Scientist: Our target is a DUF3606 domain-containing protein from Pseudomonadota, with this sequence: MSKDHDKASHGSQDARRHKIDHQTRNEWLHRDAGLQALWQASGMSRDEFIQHNEGVIDKVIADNLDANR

The starting binder is a nanobody, numbered sequentially along its chain: AVQLQASGGGFVQPGGSLRLSCAASGFTFSIFAMGWFRQAPGKEREFVSAIRWSGGSTYYADSVKGRFTISRDNSKNTVYLQMNSLRAEDTATYYCAAIELVEDGGGSYTGHVYWGQGTQVTVSS

Predicted starting complex, target first:
């Protein structure tokens, strides 16, 4: 029968994180209508779009969190 | 309906500069942003830059940040893309786009993109 495989630990690597992570970018890409429009217009896969446009996504998130609304 | 007319493309040497213009008409207050996408032969269309209609925030694809500047003329419903330090990989057809957010009746929004004609930018020695 197949053997178990211990997953690598995931612990506290977030302690060094100073910017938005991939999961958060992915969530915003799915929920923010403006980001959705930019992604769909590009024709890229979701992961490829995020890889090339981290700055755009991060700034849209920051703009939405600042009380500019 | 929103209509977009792009211009300013051309042939330029590496390290050179070009300025693209996009004039818009038929705007509604639901426009979220205007900007630029590009597509080279055999490649997917990619986002280049956009300027948010309300508040004026600017956005850049990672590959162009620091070299390209998007701006808007208050009096002409026109956006510009100043492209400096051009490289061969910037060669593409550039498309102006307007992004409209349309309320869907349930309190959410759907994005719709209006496209202008492409303008060719060729960077080659």
């Amino acid at each position: 029968m197949s053997k178990d495989h211990d997953k690598a630990s995931h612990g506290s690597q977030d302690a060094r994180r100073h910017k938005i992570d991939h999961q958060t970018r992915n969530e915003w890409l799915h929920r923010d209508a403006g980001l959705q429009a930019l992604w769909q217009a590009s024709g890229m896969s979701r992961d490829e779009f995020i890889q090339h446009n981290e700055g755009v996504i991060d700034k849209v998130i920051a703009d939405n969190l600042d009380a500019n609304r | 309906a929103v209509q977009l007319q792009a211009s300013g493309g051309g042939f330029v040497q590496p390290g050179g500069s070009l300025r693209l213009s996009c004039a818009a008409s038929g705007f509604t207050f639901s426009i979220f942003a205007m900007g630029w996408f590009r597509q080279a032969p055999g490649k997917e269309r990619e986002f280049v830059s956009a300027i948010r209609w309300s508040g004026g925030s600017t956005y850049y694809a990672d590959s162009v940040k620091g070299r390209f500047t998007i701006s808007r003329d208050n009096s002409k419903n026109t956006v510009y893309l100043q492209m400096n330090s051009l490289r061969a990989e910037d060669t593409a057809t550039y498309y102006c786009a307007a992004i409209e957010l349309v309320e869907d009746g349930g309190g959410s929004y759907t994005g719709h993109v209006y496209w202008g004609q492409g303008t060719q930018v060729t960077v080659s020695s």

Where does it sit?

Colleague: On a mostly helical surface. Its framework residues F37, F47 and W115 cover a patch that includes target L38, A41 and V56. CDR2 meets target K59, V60 and D63, while CDR1 and CDR3 lie near target A33 and G34. However plausible they sound, all the structures and binding effects here are computed, not measured.

Scientist: Take A to L at position 33 in CDR1, with T to I at position 110 in CDR3. Neither original residue has a steady target contact.

Colleague: That is expected to help greatly, and it becomes the running best. Binder L33 rests against target L38, and binder I99 gains contact with target A37, while I110 finds no lasting partner. Leucine may fill a hydrophobic gap that alanine leaves, though either change could contribute.

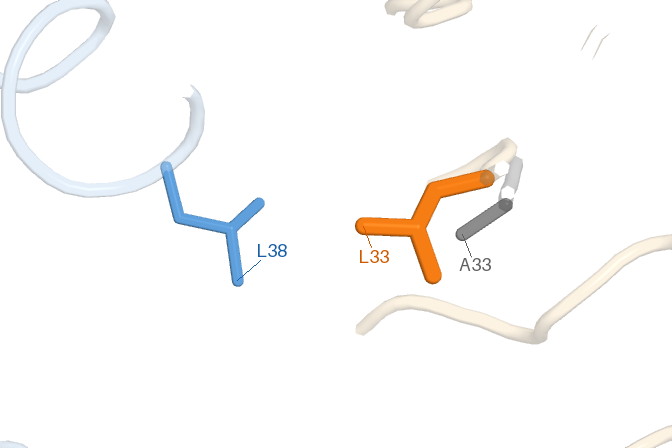
A to L at position 33 beside target L38, with the old side chain gray, the new one orange and the target blue. These views use one predicted model apiece and draw its polar contacts as dashes; only those that persist from model to model count as bonds in the text.

Scientist: What about F to M at position 32 and S to N at position 57? Binder F32 lies against target G34, and S57, in CDR2, grazes target K59 and D63.

Colleague: The pair is expected to hurt badly. The variant has no reliable predicted pose, so contacts cannot say why.

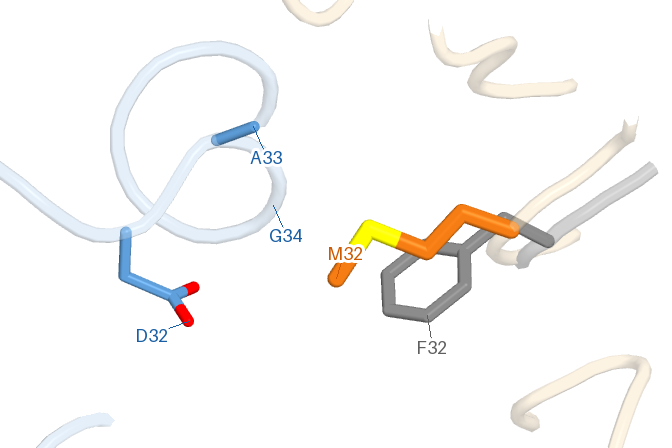
F to M at position 32, with target D32, A33 and G34.

Scientist: In CDR3, consider G to V at position 111 and H to Y at position 112. The glycine brushes target A37, and the histidine has no stable contact.

Colleague: This step is expected to hurt a great deal, and the binder's placement becomes uncertain. Glycine might allow a loop shape that valine resists, but that is conjecture.

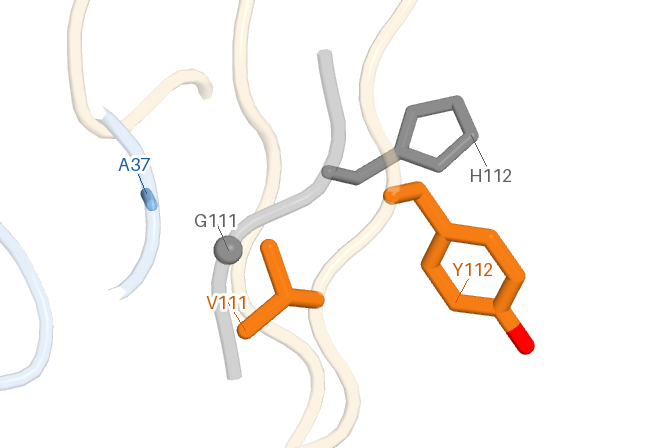
G to V at position 111 and H to Y at position 112, with target A37.

Scientist: And S to N at position 30 with I to A at position 99? Binder S30 has no steady partner, while I99 touches target A37 and L38.

Colleague: They are expected to hurt severely. No dependable pose emerges, though trimming the isoleucine plausibly removes useful hydrophobic packing.

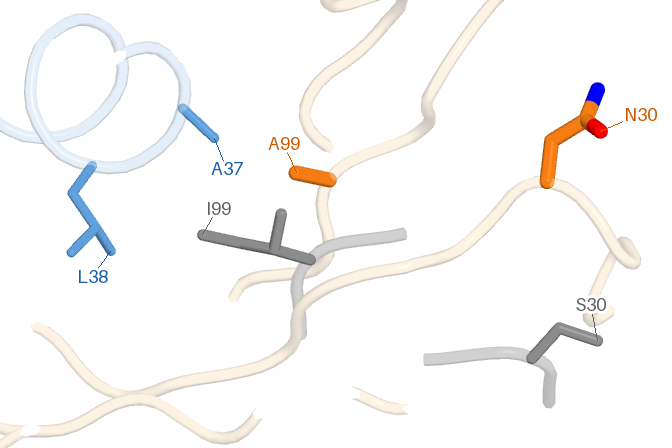
I to A at position 99 and S to N at position 30, with target A37 and L38.

Scientist: Suppose we make F to Y at position 32 and L to Y at position 33. The old residues meet target G34 and L38, respectively.

Colleague: That is expected to help, and both tyrosines join the running best. Binder Y33 spans target G34 and L38, while Y32 only skims G34. Binder I110 now settles against target Q36 and A37, and I99 loses target L38. The broad ring at 33 may suit the helix surface that glycine leaves exposed, although the two changes are not separated.

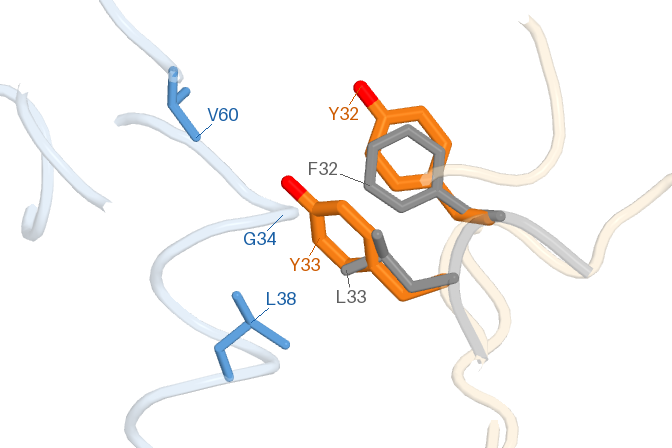
L to Y at position 33 and F to Y at position 32, with target G34, L38 and V60.

Scientist: From there, what of Y to L at position 33 with S to G at position 108? The tyrosine covers target G34 and L38, and the serine grazes target A33.

Colleague: Together they are expected to hurt. Binder L33 keeps only target L38, and G108 has no steady contact. Binder Y32, R52 and I99 pick up target G34, N64 and L38, respectively, but framework contacts with target G43 and M44 disappear, including a backbone hydrogen bond. Those losses may outweigh the gains.

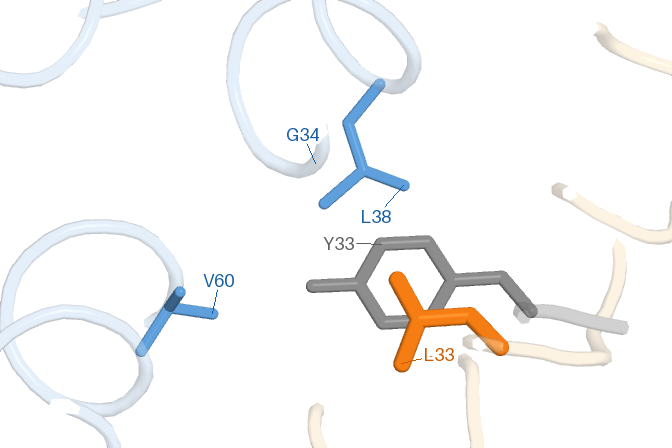
Y to L at position 33, with target G34, L38 and V60.

Scientist: How about Y to A at position 33 and I to V at position 110? That replaces the ring on target G34 and L38, and the isoleucine on target Q36 and A37.

Colleague: This is expected to hurt greatly. The alanine has no lasting contact, and the valine merely brushes target A33. Binder Y32 and I99 regain target G34 and L38, apparently too little to compensate for two shortened side chains.

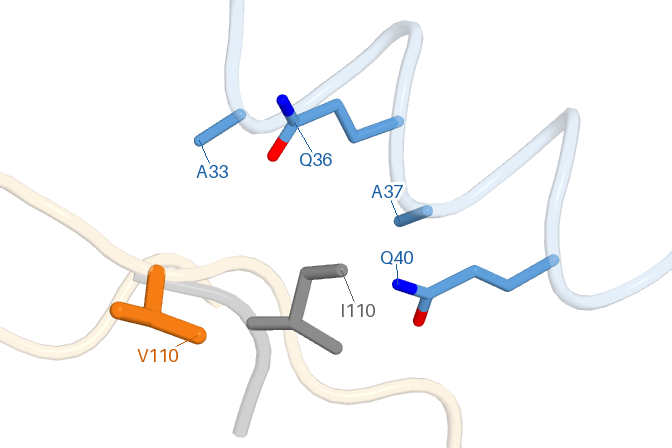
I to V at position 110, with target A33, Q36, A37 and Q40.

Scientist: Consider Y to I at position 33, over target G34 and L38, with S to Y at position 108, at the edge of target A33.

Colleague: The combination is expected to hurt badly. Without a trustworthy pose, I cannot tell whether the lost ring or the added bulk matters more.

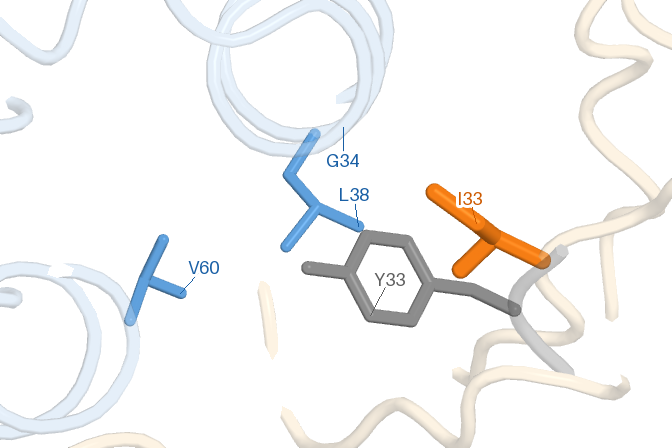
Y to I at position 33, with target G34, L38 and V60.

Scientist: What happens with Y to T at position 32 and I to W at position 110? Binder Y32 skims target G34, and I110 rests on target Q36 and A37.

Colleague: That step is expected to hurt. Binder T32 has no steady partner and W110 only grazes target A33, although I99 gains target L38 and L101 gains target G34. Tryptophan may be too bulky to sit where isoleucine does.

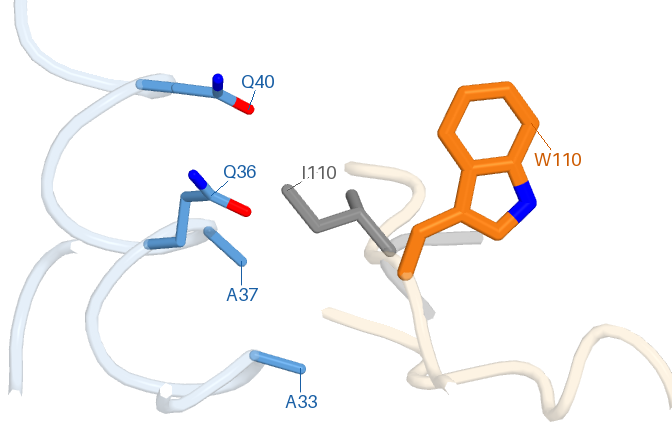
I to W at position 110, with target A33, Q36, A37 and Q40.

Scientist: And I to W at both positions 99 and 110? Both isoleucines touch target A37, and I110 also meets target Q36.

Colleague: These are expected to hurt severely. The complex cannot be modelled with confidence, but two large rings might crowd that part of the helix.

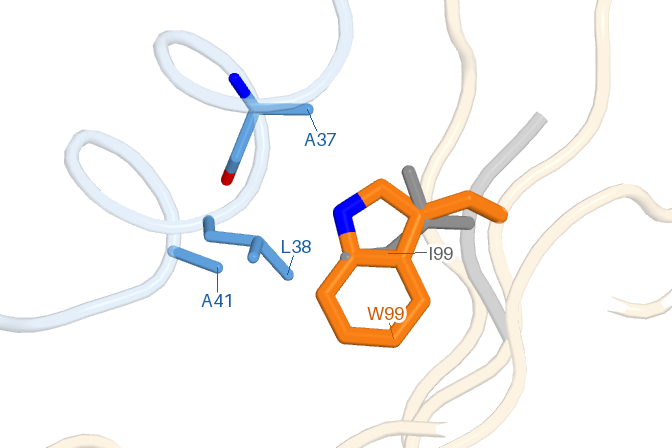
I to W at position 99, overlaid on the earlier design's pose, with target A37, L38 and A41.

Scientist: Take Y to Q at position 59 with I to A at position 99. Binder Y59 lies across target V56, K59 and V60 and hydrogen-bonds to target D63, while I99 touches target A37.

Colleague: It is expected to hurt a great deal, and no reliable placement results. Glutamine can form hydrogen bonds but lacks the ring's flat surface, so both changes may cost packing.

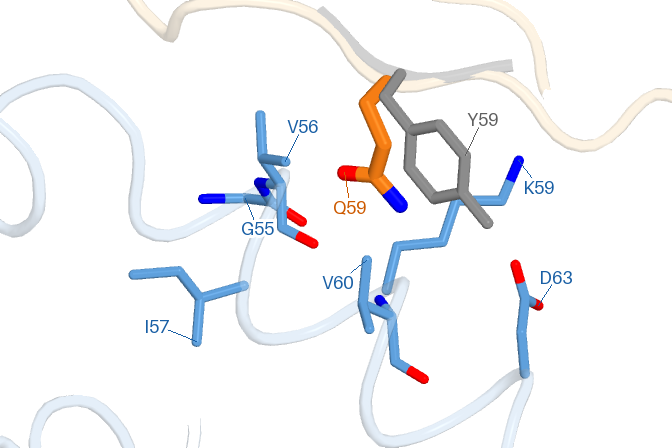
Y to Q at position 59, overlaid on the earlier design's pose, with target V56, K59, V60 and D63 among the residues drawn.

Scientist: What about S to R at position 57 and Y to I at position 59? The serine brushes target K59 and D63, on the helix the tyrosine lies against.

Colleague: Those changes are expected to hurt greatly. The pose is uncertain, so there is no evidence that arginine pairs with target D63. Isoleucine supplies neither ring nor hydroxyl, which may contribute.

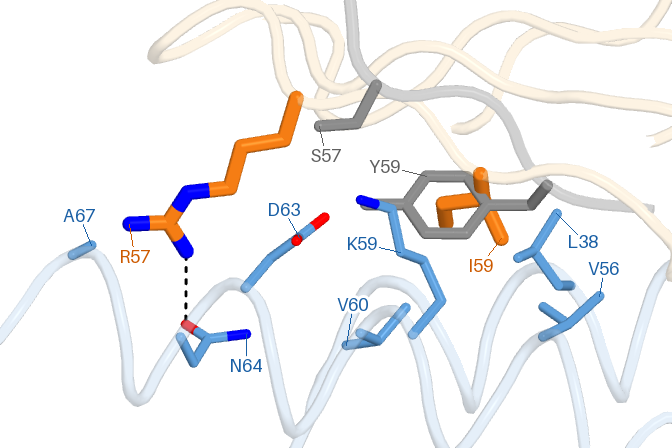
Y to I at position 59 and S to R at position 57, with target residues including V56, K59, V60 and D63.

Scientist: Then Y to R at position 33 and Y to L at position 59? One ring covers target G34 and L38, the other target V56, K59 and V60.

Colleague: Replacing both is expected to hurt badly, and leaves no credible pose. A charge beside target L38 could be unfavorable, and leucine cannot keep the hydrogen bond to target D63.

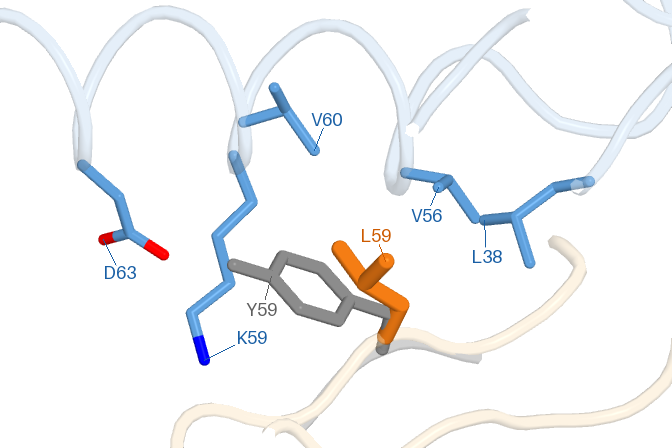
Y to L at position 59, overlaid on the earlier design's pose, with target L38, V56, K59, V60 and D63.

Scientist: Suppose we make Y to N at position 32, which skims target G34, and I to L at position 110, which meets target Q36 and A37.

Colleague: That is expected to hurt. Binder N32 has no stable contact, L110 keeps only target A37, and Y33 loses target L38. Side-chain shape may matter at 110, and a ring at 32 may help position its neighbor.

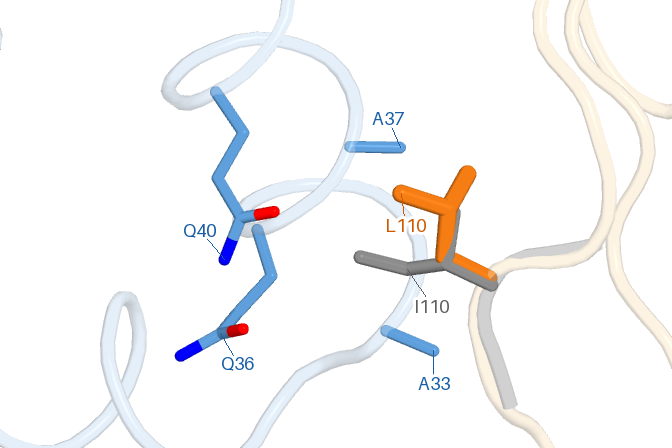
I to L at position 110, with target A33, Q36, A37 and Q40.

Scientist: How do S to I at position 57 and L to Y at position 101 fare? The serine grazes target K59 and D63, and the leucine rests on target A33.

Colleague: They are expected to hurt severely. The binder cannot be placed reliably, so the cause stays open.

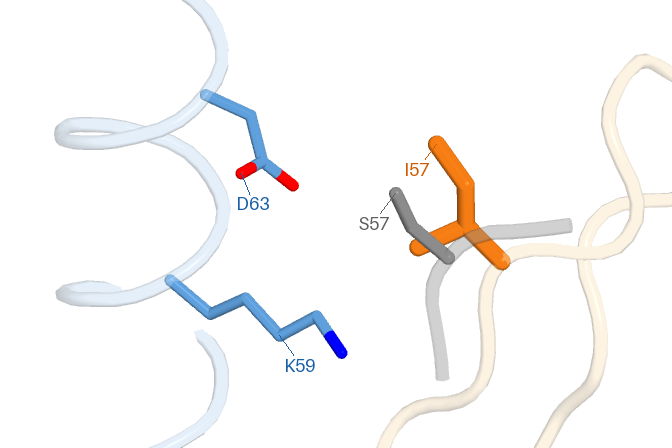
S to I at position 57, with target K59 and D63.

Scientist: Consider Y to A at position 33 with Y to R at position 109. Binder Y33 covers target G34 and L38, while Y109 lightly touches target A33.

Colleague: This pair is expected to hurt greatly. The arginine keeps that light touch, but the alanine has no steady contact. Binder Y32 gains target G34, while E44 and R45 lose their contacts with target G43. The missing ring at 33 is a likely contributor.

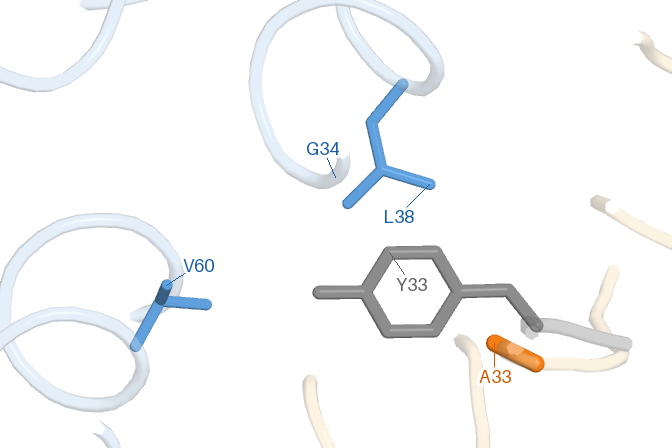
Y to A at position 33, with target G34, L38 and V60.

Scientist: And Y to Q at position 59 with S to M at position 108? The tyrosine engages target V56, K59, V60 and D63, and the serine brushes target A33.

Colleague: The step is expected to hurt badly, with no dependable pose. Binder I99 is intact here, which adds suspicion to the loss of Y59 without clearing the methionine.

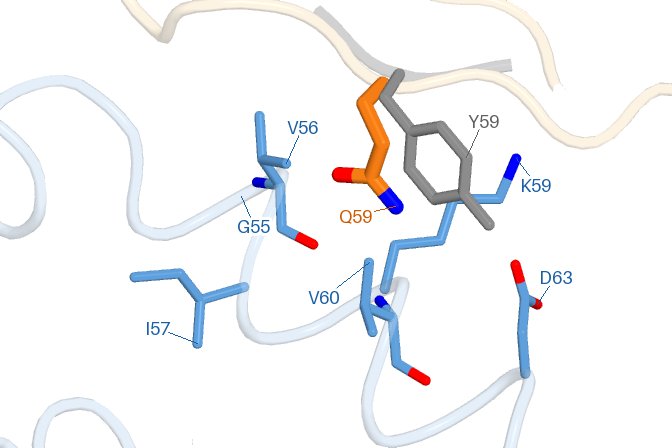
Y to Q at position 59, laid onto the earlier design's pose, with target residues including V56, K59, V60 and D63.

Scientist: What of Y to M at position 33 and Y to F at position 59? The first tyrosine covers target G34 and L38, and the second lies on target V56, K59 and V60 and bonds to D63.

Colleague: These are expected to hurt a great deal. Binder M33 keeps only target L38, although Y32 picks up target G34. Binder F59 retains the packing but loses the bond to target D63. Backbone hydrogen bonds from binder R45 to target G43 and binder T58 to target K59 also vanish. The hydroxyl at 59 probably matters, but its effect is not isolated.

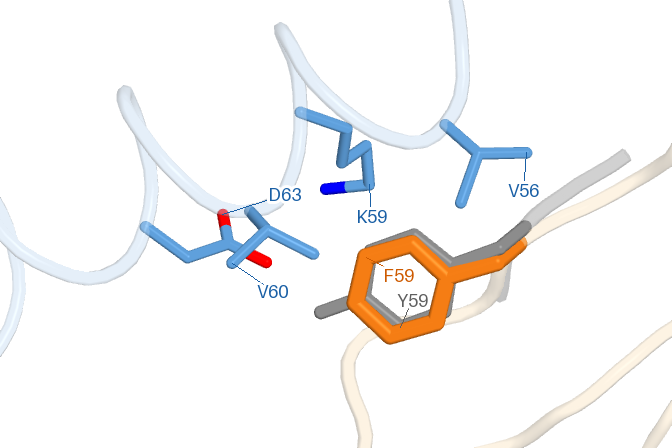
Y to F at position 59, with target V56, K59, V60 and D63.

Scientist: Which design ranks best overall?

Colleague: The one carrying F to Y at position 32, A to Y at position 33 and T to I at position 110. Together these are expected to help greatly relative to the start, and the predicted interface is confident. Its sequence is: AVQLQASGGGFVQPGGSLRLSCAASGFTFSIYYMGWFRQAPGKEREFVSAIRWSGGSTYYADSVKGRFTISRDNSKNTVYLQMNSLRAEDTATYYCAAIELVEDGGGSYIGHVYWGQGTQVTVSS

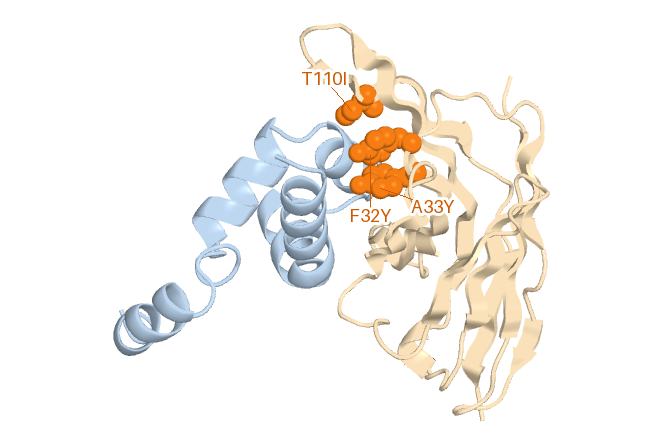
The whole final complex, with the target pale blue, the binder pale orange and side chains that differ from the start as orange spheres.

Scientist: So what does this target want from a binder?

Colleague: The predictions favor tyrosine at 33 to cover target G34 and L38, and tyrosine at 59 to lie across target V56, K59 and V60 while bonding to D63. In CDR3 they favor medium-sized hydrophobic residues: I99 on target A37, L101 on target A33, and I110 on target Q36 and A37. A ring at 32 may play a supporting role.

The framework supplies much of the remaining modelled interface, though no step varies it. Binder F37, F47 and W115 cover the hydrophobic patch, E44 through E46 meet the target loop at G43 and M44, and D62 bonds to the backbone around target H52 to G55.

Since the changes come in pairs, each position's preference is an inference. With that caution, the predictions favor keeping Y33 and Y59, and avoiding either smaller side chains or tryptophan at 99 and 110.